Step notes on a minibinder for a CDI immunity protein domain from Bacillus

The most distinctive residue of this site is a cysteine, set in a strand between a glycine and a threonine and bordered by many acidic side chains. The target is a CDI immunity protein domain-containing protein from Bacillus; such proteins protect bacteria from toxins delivered by neighboring cells. All structures and binding effects here were computed from models, and none has been tested in the laboratory.

Target sequence: MNRILESQQIKESHFPITAFFNVLADSEFLEVIENLSKEVGTAINDVGCTFPCELEPDEESFEGIEFGVIDEEVIVDYPTFYYYLRIACDSYISDFPQYKEKIESLLKVIAQKYNIEEV
Starting binder, 69 residues: PRWLRFRARLSPARLAAFQFIRRRYRRLMRQAGGDPEAKREARRIIGELLQIAARSPDGEPLSELLRRR

Modelled complex:
């Protein structure tokens, strides 16, 4: 079951980030969101993400967050990352409402880190 | 890809499943050429296969499940 619907994808080049959130198993979702709040990337076989702070010294730097799936890569800015993150988290909370407070706490940390206004 | 440095250890069955998905994706994208609708369909198919492979427990007959798609 997809957490992010095709209709919620802003453009086709964002496939790597929607695929990332859609492939996560329910049992690993919280751990991954917690890692994202610490700028720790995740790899799920041929799907994953990288934060700039995780780059080797000989790698070309970038701003934002890089998501990849197979041959596709996209670097999204922090507001775009948060847009998809909130959709995925809201979908997860719908299935697992007992984790709502934990997830909203993590979302707040991320929003504050990137200066994103919340409603 | 940069994110592969964090890849999990893969069983032989999972490695084969993801190699199959990778080959299928590359074939579908070649067949799509520059057609946006065909590319969108290729991504939908591959997203489903990736989800099956990523969420399936160890020991699942992934090659059989993936071929049916």
């Amino acid at each position: 079951m997809n957490r992010i619907l095709e209709s919620q994808q802003i453009k086709e080049s964002h496939f790597p980030i929607t695929a990332f959130f859609n492939v996560l198993a329910d049992s690993e979702f919280l751990e991954v969101i917690e890692n994202l709040s610490k700028e720790v990337g995740t790899a799920i076989n041929d799907v994953g993400c990288t934060f700039p702070c995780e780059l080797e010294p000989d790698e070309e730097s970038f701003e934002g967050i890089e998501f990849g799936v197979i041959d596709e890569e996209v670097i999204v800015d922090y507001p775009t990352f948060y847009y998809y993150l909130r959709i995925a988290c809201d979908s997860y909370i719908s299935d697992f409402p007992q984790y709502k407070e934990k997830i909203e706490s993590l979302l707040k940390v991320i929003a504050q880190k990137y200066n994103i206004e919340e409603v | 890809p940069r994110w592969l440095r964090f890849r999990a250890r893969l069983s032989p069955a999972r490695l084969a499943a993801f190699q199959f998905i990778r080959r299928r994706y590359r074939r579908l994208m070649r067949q799509a050429g520059g057609d946006p609708e065909a590319k969108r369909e290729a991504r939908r198919i591959i997203g489903e296969l990736l989800q099956i492979a990523a969420r399936s427990p160890d020991g699942e007959p992934l090659s059989e499940l993936l071929r049916r798609r």

The cysteine is target Cys49. In the starting model, binder Trp3, on helix 1, lay across it and its neighbors Asp46, Val47, Gly48, Gly68 and Val69. Around this patch, binder arginines faced target acids: Arg2 met Glu66, Arg5 met Glu59, Arg22 met Asp46, Arg26 met Asp71, and on helix 3 Arg40 met Glu6 while Arg43 met Glu12 and Glu72. Each step below changed the working design, which was replaced only when a variant was predicted to be better.

1. The first step made R22A/R24L, both on helix 2. Arg22 formed a salt bridge with target Asp46 and rested against Ile70; Arg24 had no lasting target contact. The pair was predicted to be harmful, and the starting binder remained the working design. Ala22 kept only Ile70, and Leu24 touched nothing. The likely reason is the lost charge pairing with Asp46.

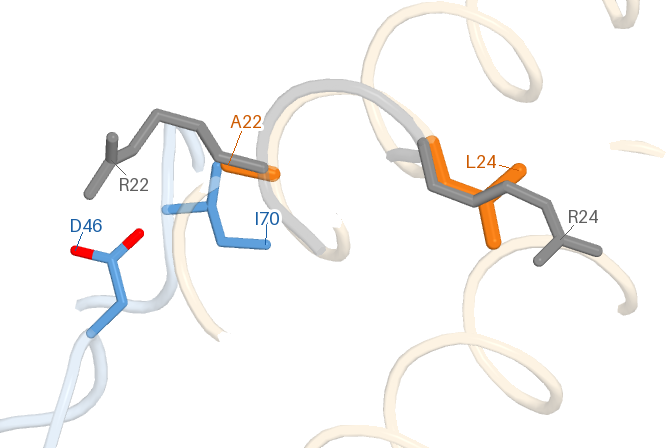
R22A/R24L in close-up with target Asp46 and Ile70; old side chains are gray, new ones orange and the target's residues blue. Only one of the repeated predictions is pictured each time, with dashes for its possible hydrogen bonds; the text follows the consensus of the predictions, so the two can differ.

2. Next came F18M/A53L, on helices 2 and 3. Phe18 lay against target Asn45 and Asp46, while Ala53 made no steady contact. This combination is predicted to be helpful, and it became the working design. Met18 held both earlier neighbors and added Ile70, and Leu53 reached Asn45. Extra nonpolar contact may explain the gain, though the two mutations cannot be separated.

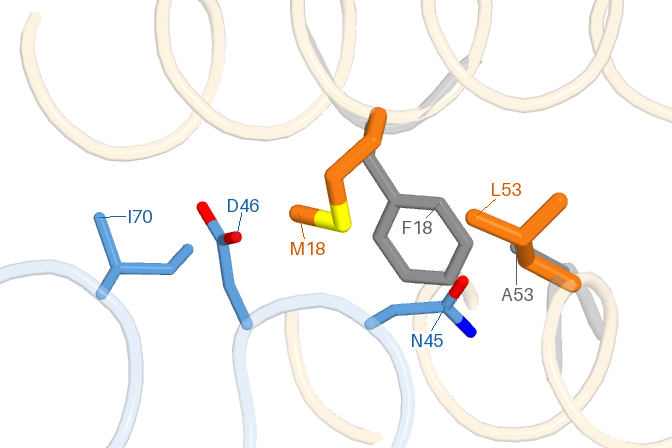
F18M/A53L in close-up, with target Asn45, Asp46 and Ile70.

3. R5Y/M18F was tried on helices 1 and 2. Arg5 paired with target Glu59 and its side chain hydrogen-bonded to the backbone of Glu54; Met18 touched Asn45, Asp46 and Ile70. Predicted to be strongly harmful, the pair was dropped. Tyr5 had no steady contact, and Phe18 only grazed Ile44 and Asn45. Arg2 also lost its contacts with Glu59, Glu60 and Phe62. Losing a positive charge opposite Glu59 probably contributed.

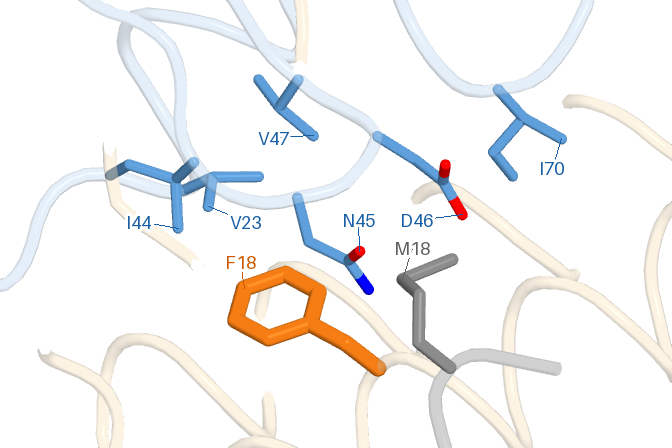
M18F in close-up, with target Val23, Ile44, Asn45, Asp46, Val47 and Ile70.

4. The fourth step combined M18F with S56P, in the loop after helix 3. Met18 had the contacts just described, and Ser56 had none that lasted. The prediction was again heavily harmful, so the working design stood. The binder shifted on the target: Phe18 now met Val23, Ile44 and Asn45, Pro56 touched nothing, and Arg2 again lost Glu59, Glu60 and Phe62. The bulkier, more rigid Phe18 may fit poorly, but Pro56 could share the blame.

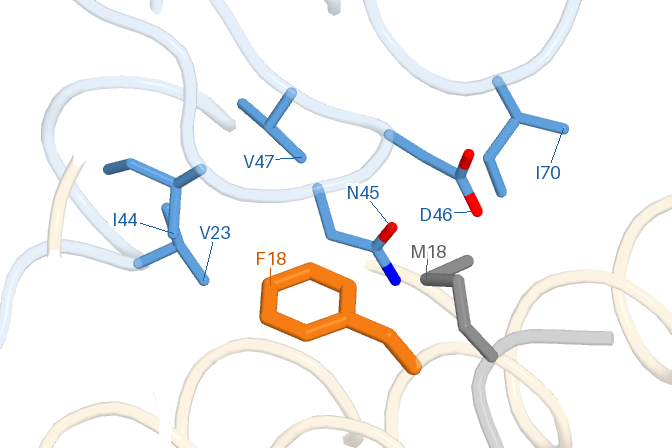
M18F in close-up, with target Val23, Ile44, Asn45, Asp46, Val47 and Ile70.

5. G47D/Q51K changed helix 3. Gly47 lightly touched target Phe15; the Gln51 side chain hydrogen-bonded to Asn2 and to the backbone of Met1 and Asn22, and lay against Val23. The step is predicted to be harmful and was not kept. Asp47 gained a hydrogen bond to Asn2 and met Phe15 more fully, while Lys51 kept Asn2 but lost the backbone bonds. That loss is a plausible cause, although Asp47 cannot be cleared.

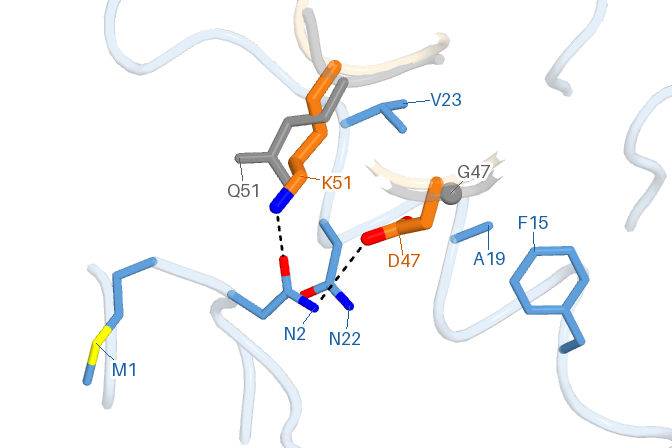
G47D/Q51K in close-up, with target Met1, Asn2, Phe15, Ala19, Asn22 and Val23.

6. L10G/R55E followed, in the loop after helix 1 and near the end of helix 3. Leu10 scarcely reached target Asn45. Arg55 lay against Ala25, and its side chain hydrogen-bonded to the backbone of Met1, Asn22 and Leu24, despite the like charge of nearby Arg3. Harm was predicted, and the working design was unchanged. Neither Gly10 nor Glu55 held a steady contact. The missing Arg55 bonds probably mattered more than any relief from Arg3.

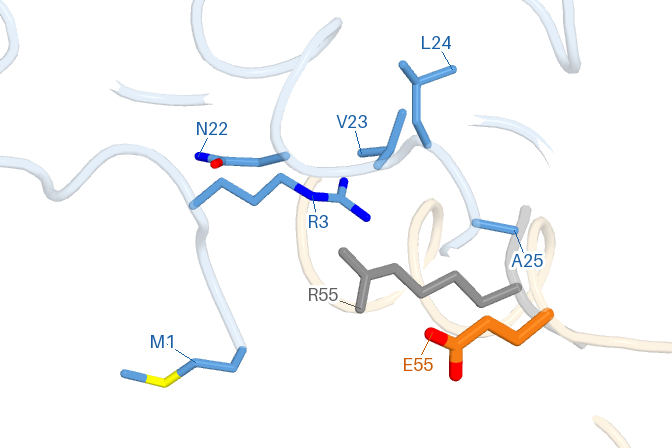
R55E in close-up, with target Met1, Arg3, Asn22, Val23, Leu24 and Ala25.

7. Y25F/R26Q altered helix 2. Tyr25 touched target Ile70, Asp71 and Glu72 and hydrogen-bonded to Glu72; Arg26 formed a salt bridge with Asp71. Together the mutations are predicted to be harmless, with no gain to carry forward. Phe25 stayed on Ile70 and Glu72, Gln26 hydrogen-bonded to Asp71, and Arg22 picked up a salt bridge with Asp71. Keeping an aromatic ring at 25 may have limited the cost.

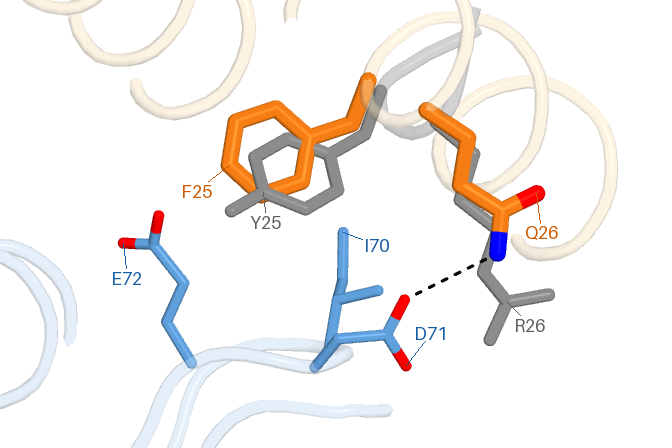
Y25F/R26Q in close-up, with target Ile70, Asp71 and Glu72.

8. In F6H/G47A, Phe6 on helix 1 had been lying against target Gly41, Thr42, Thr50 and Glu54, and Gly47 on helix 3 lightly touching Phe15. The pair is predicted to be helpful and became the working design. His6 kept Gly41, Thr42 and Glu54 and added a hydrogen bond to Glu54, while Ala47 made fuller contact with Phe15. A polar ring beside an acid is a reasonable explanation, but Ala47 may have helped too.

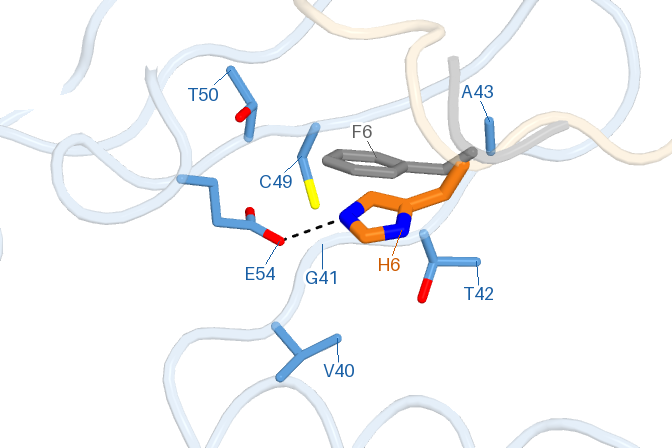
F6H in close-up, with target Val40, Gly41, Thr42, Ala43, Cys49, Thr50 and Glu54.

9. W3Y/A8R was next. Trp3 covered target Asp46, Val47, Gly48, Cys49, Glu66, Gly68, Val69 and Ile70, with hydrogen bonds to Glu73 and, through its backbone, to Cys49. Ala8, in the loop after helix 1, touched nothing. The change is predicted to be harmless, and the working design stayed. Tyr3 still lay on Asp46 through Cys49 and on Gly68, and its side chain hydrogen-bonded to the backbone of Asp46 and Ile70. Arg8 found no partner. A smaller aromatic ring with a polar group seems able to replace Trp3.

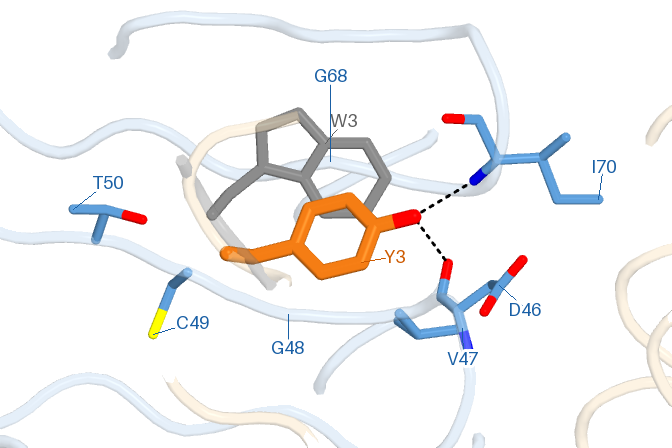
W3Y in close-up, with target Asp46, Val47, Gly48, Cys49, Thr50, Gly68 and Ile70.

10. The tenth step, L50P/L53Y, changed helix 3 where Leu50 touched target Val47 and Leu53 touched Asn45. It was predicted to be severely harmful and was set aside. Pro50 came only loosely near Val23 and Asn45, and Tyr53 had no steady contact. Proline disfavors the interior of a helix, which probably explains part of the loss; Tyr53 may account for some as well.

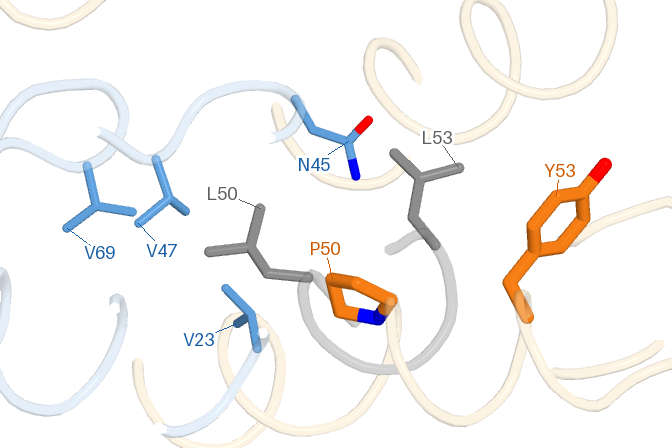
L50P/L53Y in close-up, with target Val23, Asn45, Val47 and Val69.

11. R5N/R43Y replaced two arginines. Arg5 paired with target Glu59, touched Glu54 and hydrogen-bonded to Thr50; Arg43 on helix 3 paired with Glu12 and Glu72 and lay against Phe15. A large harmful effect was predicted, leaving the working design in place. The variant had no dependable predicted placement, so its new contacts cannot be read. Removing two positive charges from an acidic surface is the likely cause.

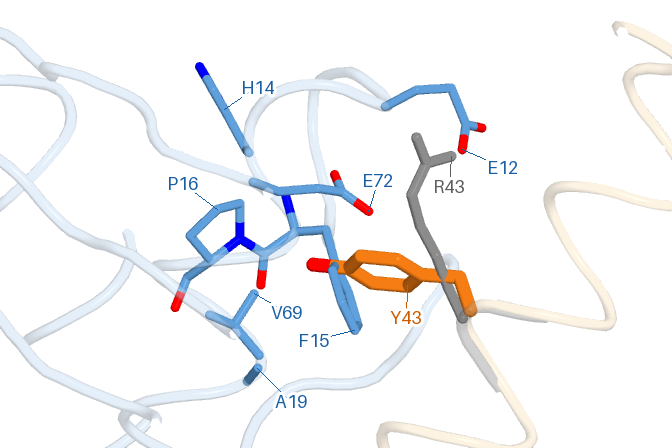
R43Y laid onto the earlier design's pose, with target Glu12, His14, Phe15, Pro16, Ala19, Val69 and Glu72.

12. W3Y returned with H6D and L53Y. Trp3 had its broad contacts around Cys49, His6 met target Gly41, Thr42 and Glu54, and Leu53 met Asn45. The combination is predicted to be very harmful and was rejected. Tyr3 still covered much of its patch and Tyr53 remained on Asn45, but Asp6 only brushed Ala43. Since W3Y had been harmless beside A8R, a negative side chain near Glu54 is the likelier problem, though L53Y remains a suspect.

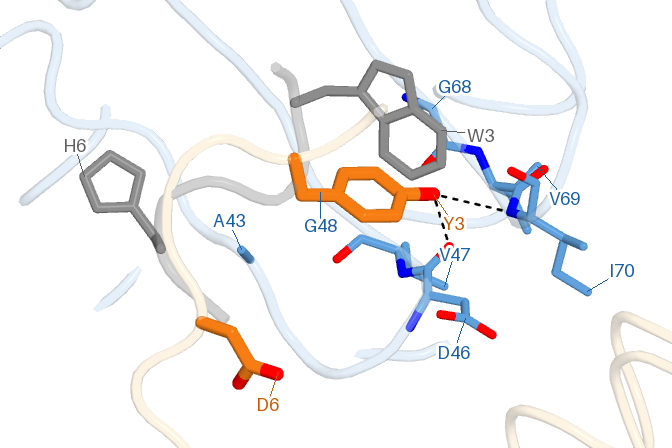
W3Y/H6D in close-up, with target Ala43, Asp46, Val47, Gly48, Gly68, Val69 and Ile70.

13. R22V/R43L/A54S touched helices 2 and 3. Arg22 paired with target Asp46 and lay on Ile70, Arg43 paired with Glu12 and Glu72, and Ala54 met Val23. Predicted to be greatly harmful, the variant was not carried forward. No trustworthy placement emerged, so there are no new contacts to interpret. The loss of two charged partners for the target's acids fits the result.

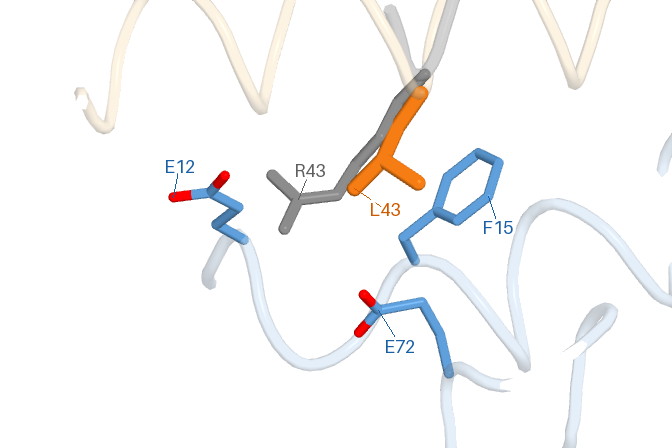
R43L in close-up, with target Glu12, Phe15 and Glu72.

14. W3Y was tried again, now with L4E and S63V. Trp3 had the contacts given in step 9, Leu4 on helix 1 touched target Asp46, and Ser63 on helix 4 touched nothing. This set is predicted to be helpful and became the working design. Tyr3 lay on Ala43, Asp46, Val47, Gly48, Cys49 and Gly68, with its side chain bonded to the backbone of Asp46 and its own backbone to Thr50. Glu4 and Val63 had no steady contact. The contacts do not show which mutation brought the gain.

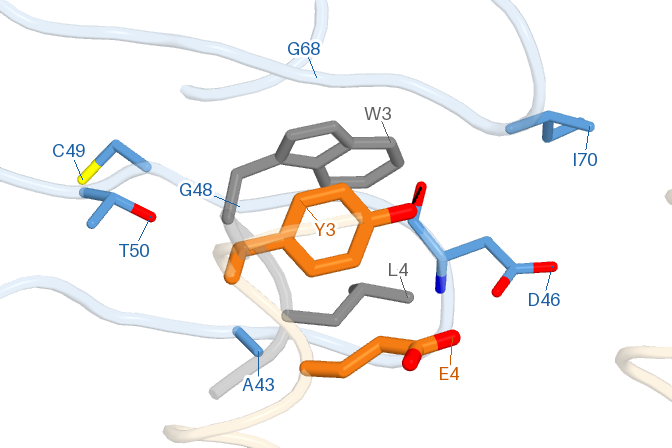
W3Y/L4E in close-up, with target Ala43, Asp46, Gly48, Cys49, Thr50, Gly68 and Ile70.

15. L10Y/R40H/L50M came next. Leu10 barely reached target Asn45, Arg40 on helix 3 paired with Glu12, and Leu50 touched Val47. The result is predicted to be harmful, and the working design was retained. Yet Tyr10 gained a firmer hold on Asn45, His40 hydrogen-bonded to Glu6 and Glu12, and Met50 reached Asp46, Val47, Val69 and Ile70. These local gains do not explain the harm, although Tyr3, Arg5 and His6 each lost a contact elsewhere.

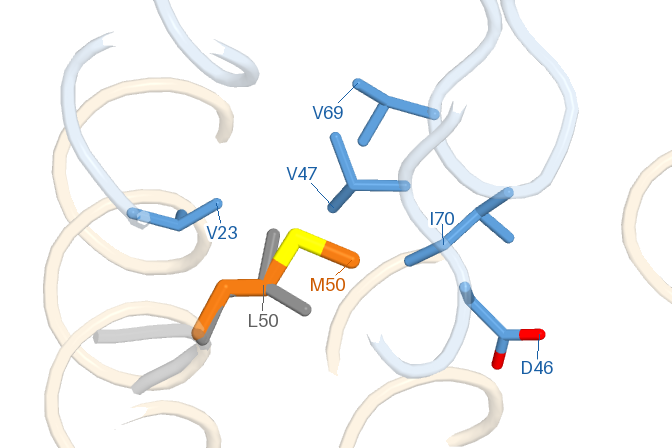
L50M in close-up, with target Val23, Asp46, Val47, Val69 and Ile70.

16. Y3K/R55M changed both ends of the interface. Tyr3 covered the strands around target Cys49, and Arg55 lay on Ala25 with side-chain bonds to the backbone of Asn22 and Leu24. Harmful was the prediction, and neither mutation was kept. Lys3 retained only a hydrogen bond to the backbone of Ile70, and Met55 touched nothing steadily. The loss of the aromatic ring at 3 probably hurt, with Met55 a possible contributor.

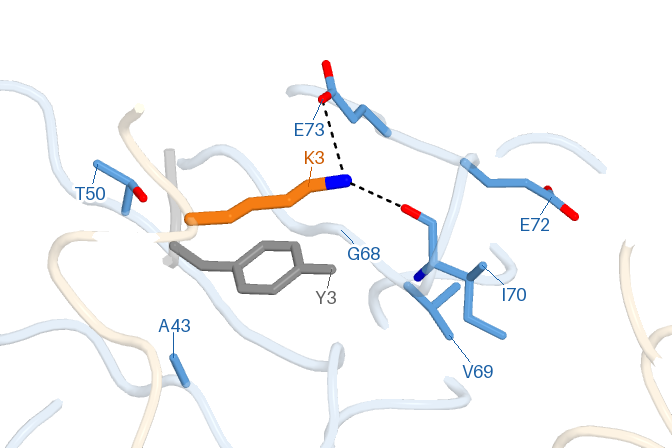
Y3K in close-up, with target Ala43, Thr50, Gly68, Val69, Ile70, Glu72 and Glu73.

17. R5L/Y25R followed. Arg5 paired with target Glu59 and bonded to the backbone of Glu54, and Tyr25 lay on Ile70, Asp71 and Glu72 with a hydrogen bond to Glu72. The prediction was markedly harmful, so the working design did not change. The model gave no reliable placement or contacts. Leucine cannot replace the charge facing Glu59, which may be one cause; the share due to Arg25 is unknown.

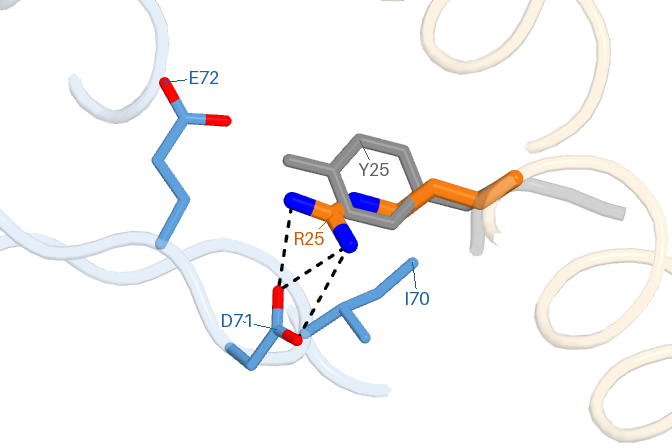
Y25R in close-up, with target Ile70, Asp71 and Glu72.

18. R2A/L10R/R22I was then tested. Arg2 paired with target Glu66 and touched Thr50 and Phe62, Leu10 barely met Asn45, and Arg22 paired with Asp46. It is predicted to be harmful and was left behind. Ala2 kept Thr50, partly through a backbone hydrogen bond, Arg10 formed a salt bridge with Asp46, and Ile22 lay on Ile70. Arg10 may have made up for Arg22's charge, but nothing replaced Arg2's pairing with Glu66.

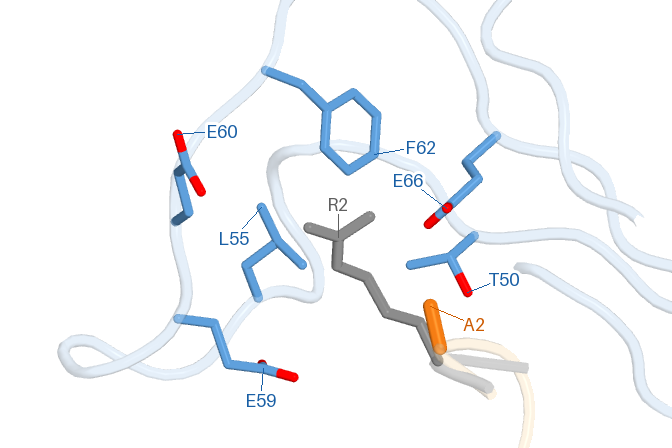
R2A in close-up, with target Thr50, Leu55, Glu59, Glu60, Phe62 and Glu66.

19. M18I/R22Q changed helix 2. Met18 touched target Asn45 and Asp46, and Arg22 paired with Asp46. The step is predicted to be profoundly harmful, and the working design was kept. Ile18 held the same neighbors, while Gln22 hydrogen-bonded to Asp46 and lay on Ile70. Exchanging a charged pair for a neutral partner may weaken the hold, but the contacts do not account for so large an effect.

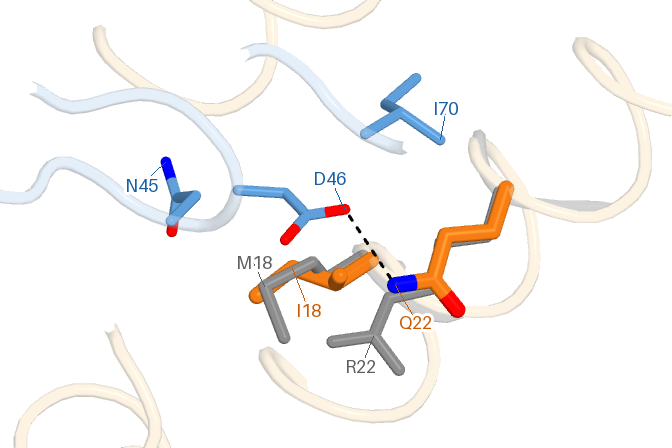
M18I/R22Q in close-up, with target Asn45, Asp46 and Ile70.

The best design overall was the one from step 14, predicted to be far better than the starting binder. It carries W3Y, L4E, F6H, F18M, G47A, A53L and S63V.

Final design: PRYERHRARLSPARLAAMQFIRRRYRRLMRQAGGDPEAKREARRIIAELLQILARSPDGEPLVELLRRR

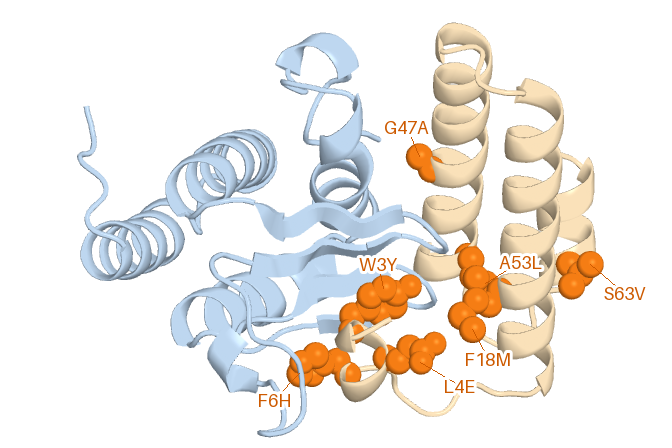
The whole final complex, with the target pale blue, the binder pale orange and the side chains that differ from the start shown as orange spheres.

The predictions favor a binder that answers this target's acids with arginine and covers the strands around Cys49 with an aromatic ring. Arginine is favored at 2, 5, 22 and 43, facing Glu66, Glu59, Asp46, and Glu12 with Glu72; every replacement tried there fell in a harmful step, though always beside other mutations. Arg40, Gln51 and Arg55 are favored on similar but thinner evidence.

Position 3 accepts tryptophan or tyrosine, whereas lysine fared worse. Position 25 accepts tyrosine or phenylalanine. At 6, histidine beside Glu54 came with a gain, and aspartate with a large loss. Nonpolar side chains suit the middle of the interface: methionine at 18 rather than phenylalanine or isoleucine, leucine at 50 and 53, and small alanine at 47 against Phe15. Because these mutations were never tested alone, their separate effects remain uncertain.

What the predictions advise against is stripping arginines from the acidic rim, placing acids at 6, 47 or 55, and putting proline inside helix 3. New contacts alone are a poor guide: step 15 gained several and was still predicted to be worse.